An arginine at the end of a helix, just before a proline-containing loop, marks this site on a MarR family DNA-binding transcriptional regulator from Pseudomonadota. The binder is a nanobody, numbered sequentially along its chain rather than by an antibody scheme.

Target: MTDSIGFLLNDTARLYRRTLDGMLRDLGMTSLQWRTVARLNREPGMRQSELADLLEVEPITLSRMIDRLADSGMVCRKPDPNDRRAWNLYLTDKTDGLIRQLEAEARRVEDHAFAGLSQDERHVLAGLVERVRANLSRKEAVDA

Starting nanobody: EVQLVESGGGLVQAGGSLRLSCVASGIILDDKRRAWYRQPPGNERDWVATIRDDDTFYADSVKGRFTVSRDNAKNTLYLQMNSLEPEDTATYYCWDNKHMIWGQGTLVTVSS

Every structure and binding outcome here is a computed prediction, with no experimental measurement behind it. Each variant is built on and compared with the best design so far, called the template. Replaced residues belong to the nanobody, and the partners they touch belong to the target.

## Lysine 98

Lys98 in CDR3 only grazes the target's Asp93. Is lysine 98 to serine a good or bad idea for binding?

Result: A good idea; predicted affinity rises, and this becomes the template. Serine hydrogen-bonds to Asp93, probably because its short side chain holds a hydroxyl within easy reach.

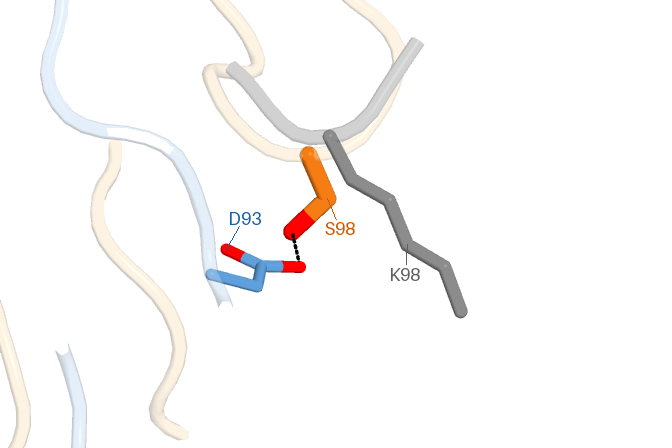
Lysine 98 to serine beside Asp93, with the old side chain gray, the new one orange and target residues blue. Only one of the repeated predictions is pictured each time, with dashes for its possible hydrogen bonds; the description keeps to bonds found in a majority of the models.

## Serine 98

True or false: serine 98 to glycine, at the residue hydrogen-bonded to Asp93, loosens modelled binding?

Result: True, it is predicted to bind less tightly. The bond disappears, and the nanobody's Arg33 and Met100 also lose contacts, suggesting that the hydroxyl helps steady the wider interface.

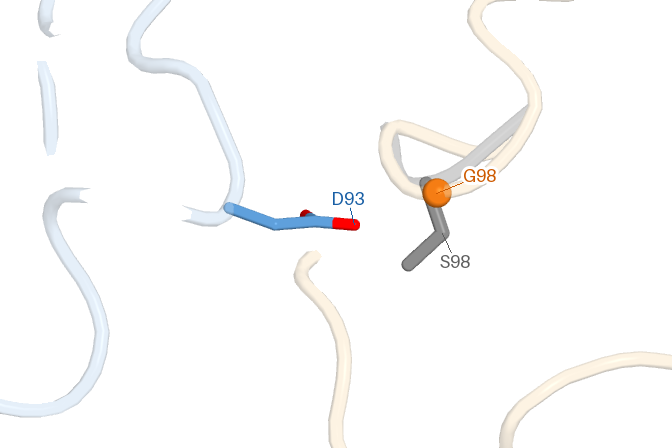
Serine 98 to glycine, near the target's Asp93.

## Positions 33, 53, 58 and 97

Arg33 touches Asn41 and Pro44, Asp53 pairs with Arg100, Tyr58 bonds through its backbone to Arg42, and Asn97 bonds to Leu91's backbone. Is the target predicted to be bound less tightly after arginine 33 to lysine, aspartate 53 to tyrosine, tyrosine 58 to histidine and asparagine 97 to aspartate?

Result: Yes, far less tightly, by prediction. No reliable binding arrangement emerges, and no single replacement can be blamed.

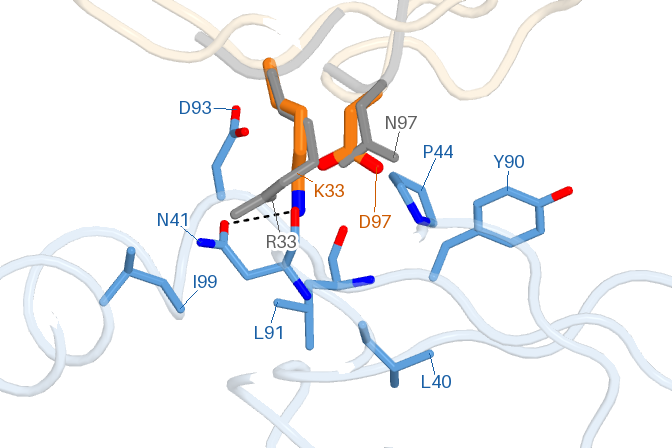
Arginine 33 to lysine and asparagine 97 to aspartate, with the target's Asn41, Pro44 and Leu91.

## Phenylalanine 57

Phe57 in CDR2 rests against Arg42. Should phenylalanine 57 to leucine be considered a predicted gain-of-binding variant?

Result: No, it loses much of its predicted binding. Leucine still meets Arg42, but the nanobody's Arg33 loses contacts with Asn41 and Pro44. A flat ring may suit arginine's planar charged group better than a branched chain does.

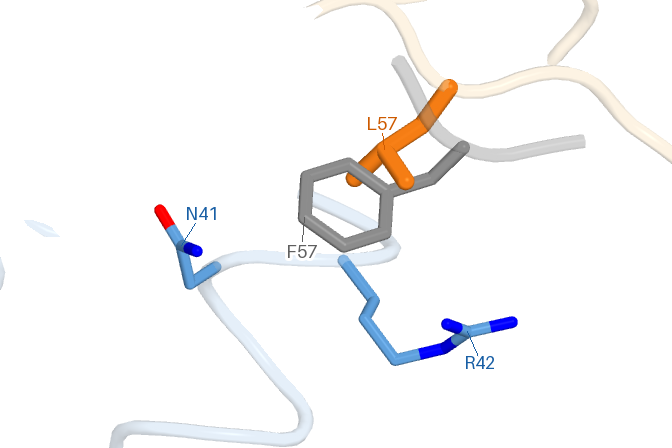
Phenylalanine 57 to leucine, beside the target's Asn41 and Arg42.

## Positions 32, 50, 52 and 95

Lys32 pairs with Asp96, Thr50 bonds to Arg42's backbone, Arg52 engages Asn41 and Glu103, and Trp95 leans on Tyr90. May I ask whether lysine 32 to asparagine, threonine 50 to tryptophan, arginine 52 to asparagine and tryptophan 95 to lysine together are bad news?

Result: Yes, very bad news for predicted binding. The complex cannot be modelled with confidence; lost charge pairs and added bulk at 50 are both plausible causes.

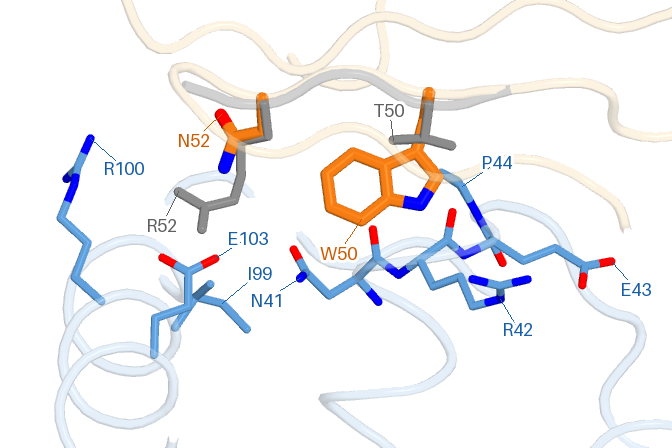
Arginine 52 to asparagine and threonine 50 to tryptophan, laid onto the template's pose near the target's Arg42, Pro44 and Glu103.

## Positions 33, 50, 58 and 98

Arg33, Thr50 and Tyr58 hold the stretch from Asn41 to Pro44, while Ser98 bonds to Asp93. Good idea or bad: arginine 33 to valine, threonine 50 to isoleucine, tyrosine 58 to lysine and serine 98 to glycine?

Result: Bad; predicted binding drops sharply, with no dependable placement on the target. Several hydrogen-bonding side chains vanish together, which probably compounds the harm glycine does alone.

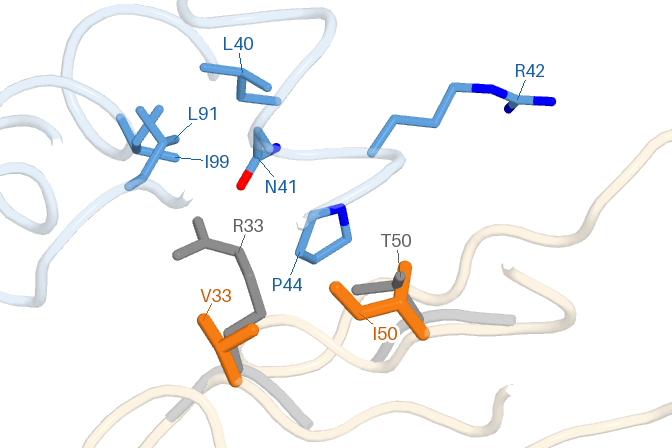
Arginine 33 to valine and threonine 50 to isoleucine, laid onto the template's pose by the target's Asn41, Arg42 and Pro44.

## Serine 98 again

Ser98 offers its hydroxyl to Asp93. True or false: serine 98 to threonine weakens computed binding?

Result: False; predicted binding is roughly equal, and serine stays. Threonine keeps the bond and adds some packing against Asp93, so the hydroxyl seems to be what counts.

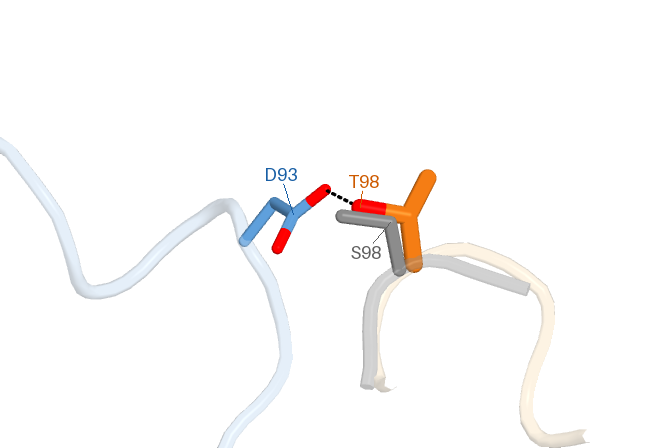
Serine 98 to threonine, beside the target's Asp93.

## Arginine 52

Arg52 in CDR2 bonds to Asn41 and pairs with Glu103, but lies near the target's similarly charged Arg100. Is the target expected to be bound less tightly after arginine 52 to phenylalanine?

Result: No, more tightly in the model, making this the new template. The ring settles against Asp96, Ile99 and Arg100, while the nanobody's Arg33 trades its bond to Asn41's backbone for a salt bridge with Asp96. Nonpolar packing and relief from repulsion apparently outweigh the lost polar contacts.

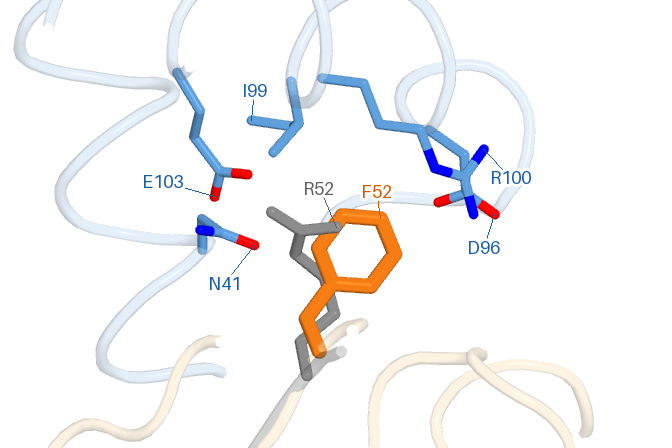
Arginine 52 to phenylalanine, among the target's Asp96, Ile99, Arg100 and Glu103.

## Positions 31, 55, 58 and 100

Asp31 brushes Arg100, Asp55 sits near the likewise negative Glu103, Tyr58's backbone bonds to Arg42, and Met100 touches Cys76, Lys78 and Tyr90. Do aspartate 31 to asparagine, aspartate 55 to methionine, tyrosine 58 to phenylalanine and methionine 100 to glutamine make a predicted gain-of-binding variant?

Result: Yes, it gains predicted binding, and all four enter the template. Met55 lies against Ile99 and Glu103, Phe58 keeps the backbone bond, Gln100 retains only Lys78, and Asn31 has no lasting partner. The nanobody's Phe57 now also reaches Asn41. Exchanging repulsion for packing at 55 is a likely contributor, though untested alone.

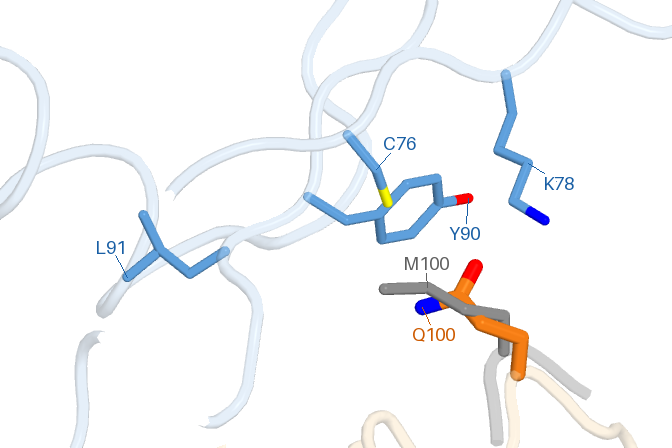
Methionine 100 to glutamine, near the target's Cys76, Lys78 and Tyr90.

## Positions 33, 52, 53 and 57

Arg33 pairs with Asp96, Phe52 covers Ile99, Asp53 pairs with Arg100, and Phe57 meets Asn41 and Arg42. Is it bad news to combine arginine 33 to isoleucine, phenylalanine 52 to valine, aspartate 53 to serine and phenylalanine 57 to tryptophan?

Result: Yes, predicted binding is far weaker, and no trustworthy complex forms. Removing salt bridges while shrinking residue 52 may leave too little grip.

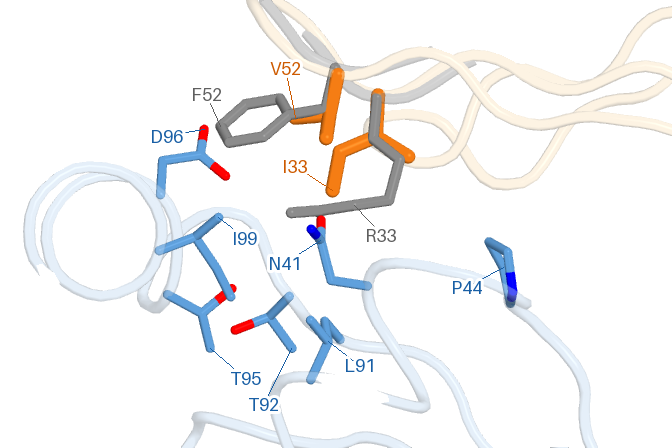
Arginine 33 to isoleucine and phenylalanine 52 to valine, laid onto the template's pose near the target's Asn41, Asp96 and Ile99.

## Phenylalanine 57 again

Phe57 lies against Asn41 and Arg42. Is phenylalanine 57 to tyrosine a good or bad idea?

Result: Neither, really; predicted binding holds steady, and phenylalanine stays. Tyrosine hydrogen-bonds to Asn41 and keeps a ring against Arg42, which appears to matter more than the added bond.

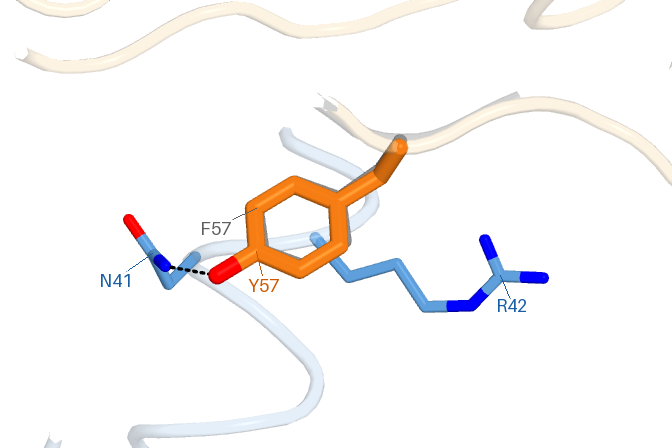
Phenylalanine 57 to tyrosine, beside the target's Asn41 and Arg42.

## Back to 33, 52, 53 and 57

These residues hold Asp96, Ile99, Arg100 and Arg42, respectively. True or false: arginine 33 to valine, phenylalanine 52 to isoleucine, aspartate 53 to serine and phenylalanine 57 to tyrosine together loosen modelled binding?

Result: True; predicted binding falls steeply, and the nanobody's placement is uncertain. Tyr57 is tolerated alone, so suspicion falls on the other three.

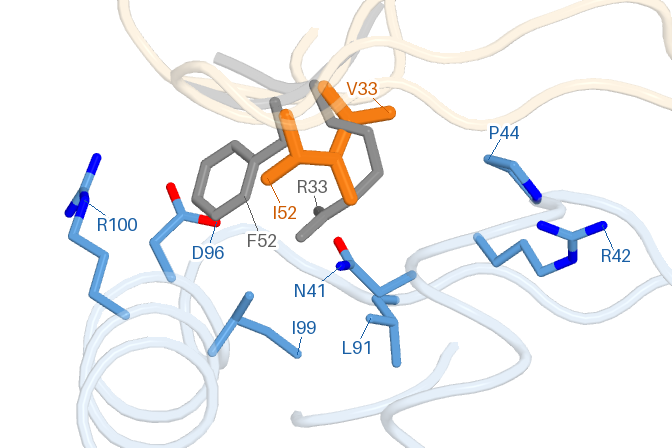
Arginine 33 to valine and phenylalanine 52 to isoleucine, laid onto the template's pose near the target's Asn41, Asp96 and Ile99.

## Positions 33, 52, 55 and 57

Arg33 and Phe57 both touch Asn41, while Phe52 and Met55 share Ile99. Will computed binding weaken after arginine 33 to alanine, phenylalanine 52 to tyrosine, methionine 55 to valine and phenylalanine 57 to glycine?

Result: Yes, greatly, by prediction, with no convincing complex. The smaller side chains probably leave gaps, and Tyr52 cannot be judged separately.

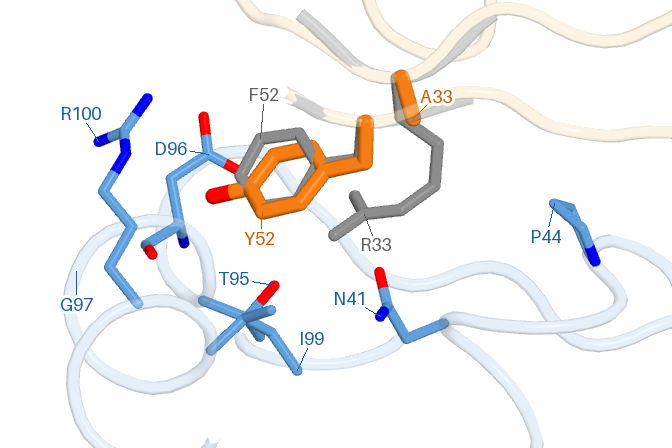
Phenylalanine 52 to tyrosine and arginine 33 to alanine, laid onto the template's pose by the target's Asn41, Asp96 and Ile99.

## Positions 50, 52, 57 and 58

Thr50, Phe57 and Phe58 surround Arg42, and Phe52 contacts Asp96, Ile99 and Arg100. Is a gain in binding expected with threonine 50 to serine, phenylalanine 52 to aspartate, phenylalanine 57 to tyrosine and phenylalanine 58 to proline?

Result: No, it loses predicted binding. Ser50 keeps threonine's contacts and Tyr57 still meets Arg42, but Pro58, lacking a backbone NH, loses the bond to Arg42. Asp52 pairs with Arg100 yet sits near the negative Asp96 and Glu103, and the nanobody's Asp53 and Met55 lose their partners. Positions 52 and 58 seem the likeliest causes.

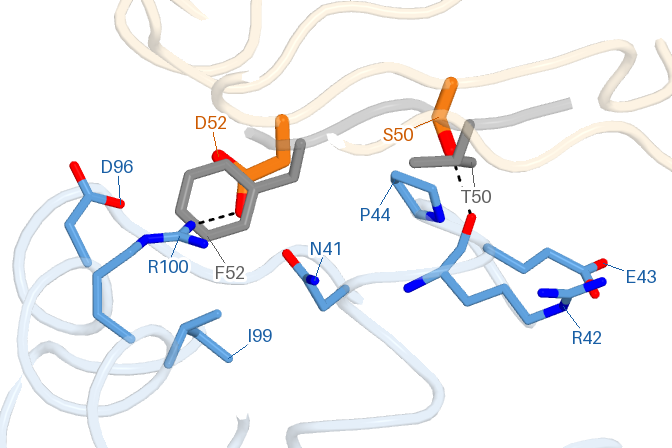
Phenylalanine 52 to aspartate and threonine 50 to serine, near the target's Arg42, Pro44, Asp96 and Arg100.

## Threonine 50

Thr50 in CDR2 bonds to Arg42's backbone and touches Pro44. Might threonine 50 to phenylalanine be bad news?

Result: Yes, very bad news for predicted binding, leaving no credible complex. The ring cannot supply the hydroxyl's bond and probably crowds the target's loop.

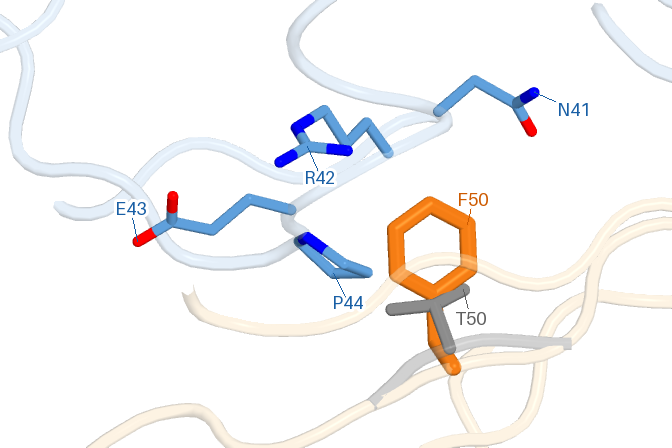
Threonine 50 to phenylalanine, laid onto the template's pose beside the target's Arg42 and Pro44.

## Phenylalanine 57 beside new neighbours

Phe57 touches Asn41 and Arg42 in a template that now carries Phe52 and Met55. Is phenylalanine 57 to leucine a good or bad idea here?

Result: Bad; predicted binding again drops sharply. Leucine still reaches Arg42, but the nanobody's Arg33 loses Leu91 and its Met55 loses Ile99, suggesting that the ring helps seat the surrounding interface.

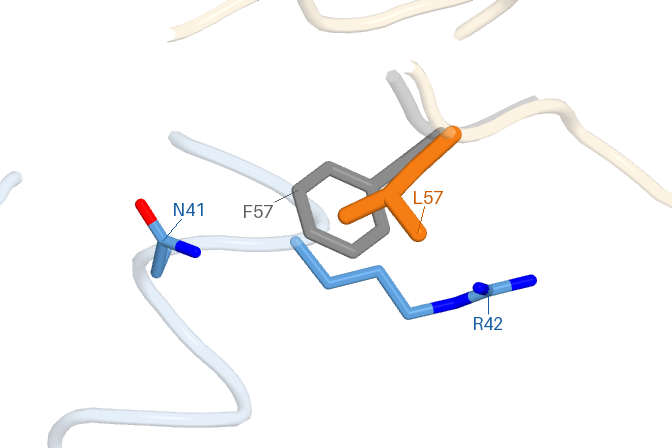
Phenylalanine 57 to leucine in the updated template, near the target's Asn41 and Arg42.

## What does this target want?

The best design carries Asn31, Phe52, Met55, Phe58, Ser98 and Gln100. It is confidently modelled and predicted to bind far better than the starting nanobody.

Final nanobody: EVQLVESGGGLVQAGGSLRLSCVASGIILDNKRRAWYRQPPGNERDWVATIFDDMTFFADSVKGRFTVSRDNAKNTLYLQMNSLEPEDTATYYCWDNSHQIWGQGTLVTVSS

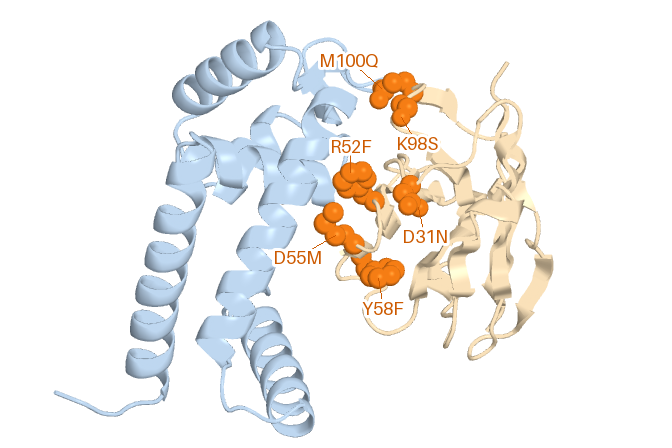
The whole final complex, target pale blue and binder pale orange, with side chains that differ from the start as orange spheres.

The predictions favor phenylalanine or tyrosine at 57 against the target's Arg42, and small hydroxyl-bearing residues at 50 for Arg42's backbone and at 98 for Asp93. Around the target's Ile99 they favor nonpolar packing, from phenylalanine at 52 and probably methionine at 55.

The nanobody's Lys32 and Arg33 pair with Asp96, and its Asp53 with Arg100. These seem worth keeping, along with Trp95 against Tyr90 and Asn97 against Leu91, though they change only in combinations. Framework residues Tyr37, Glu44 and Trp47 add untested support around the target's loop.

The predictions discourage leucine at 57, bulk at 50 and glycine at 98, and more tentatively proline at 58 and charged residues at 52 or 55, where like charges on the target lie close by.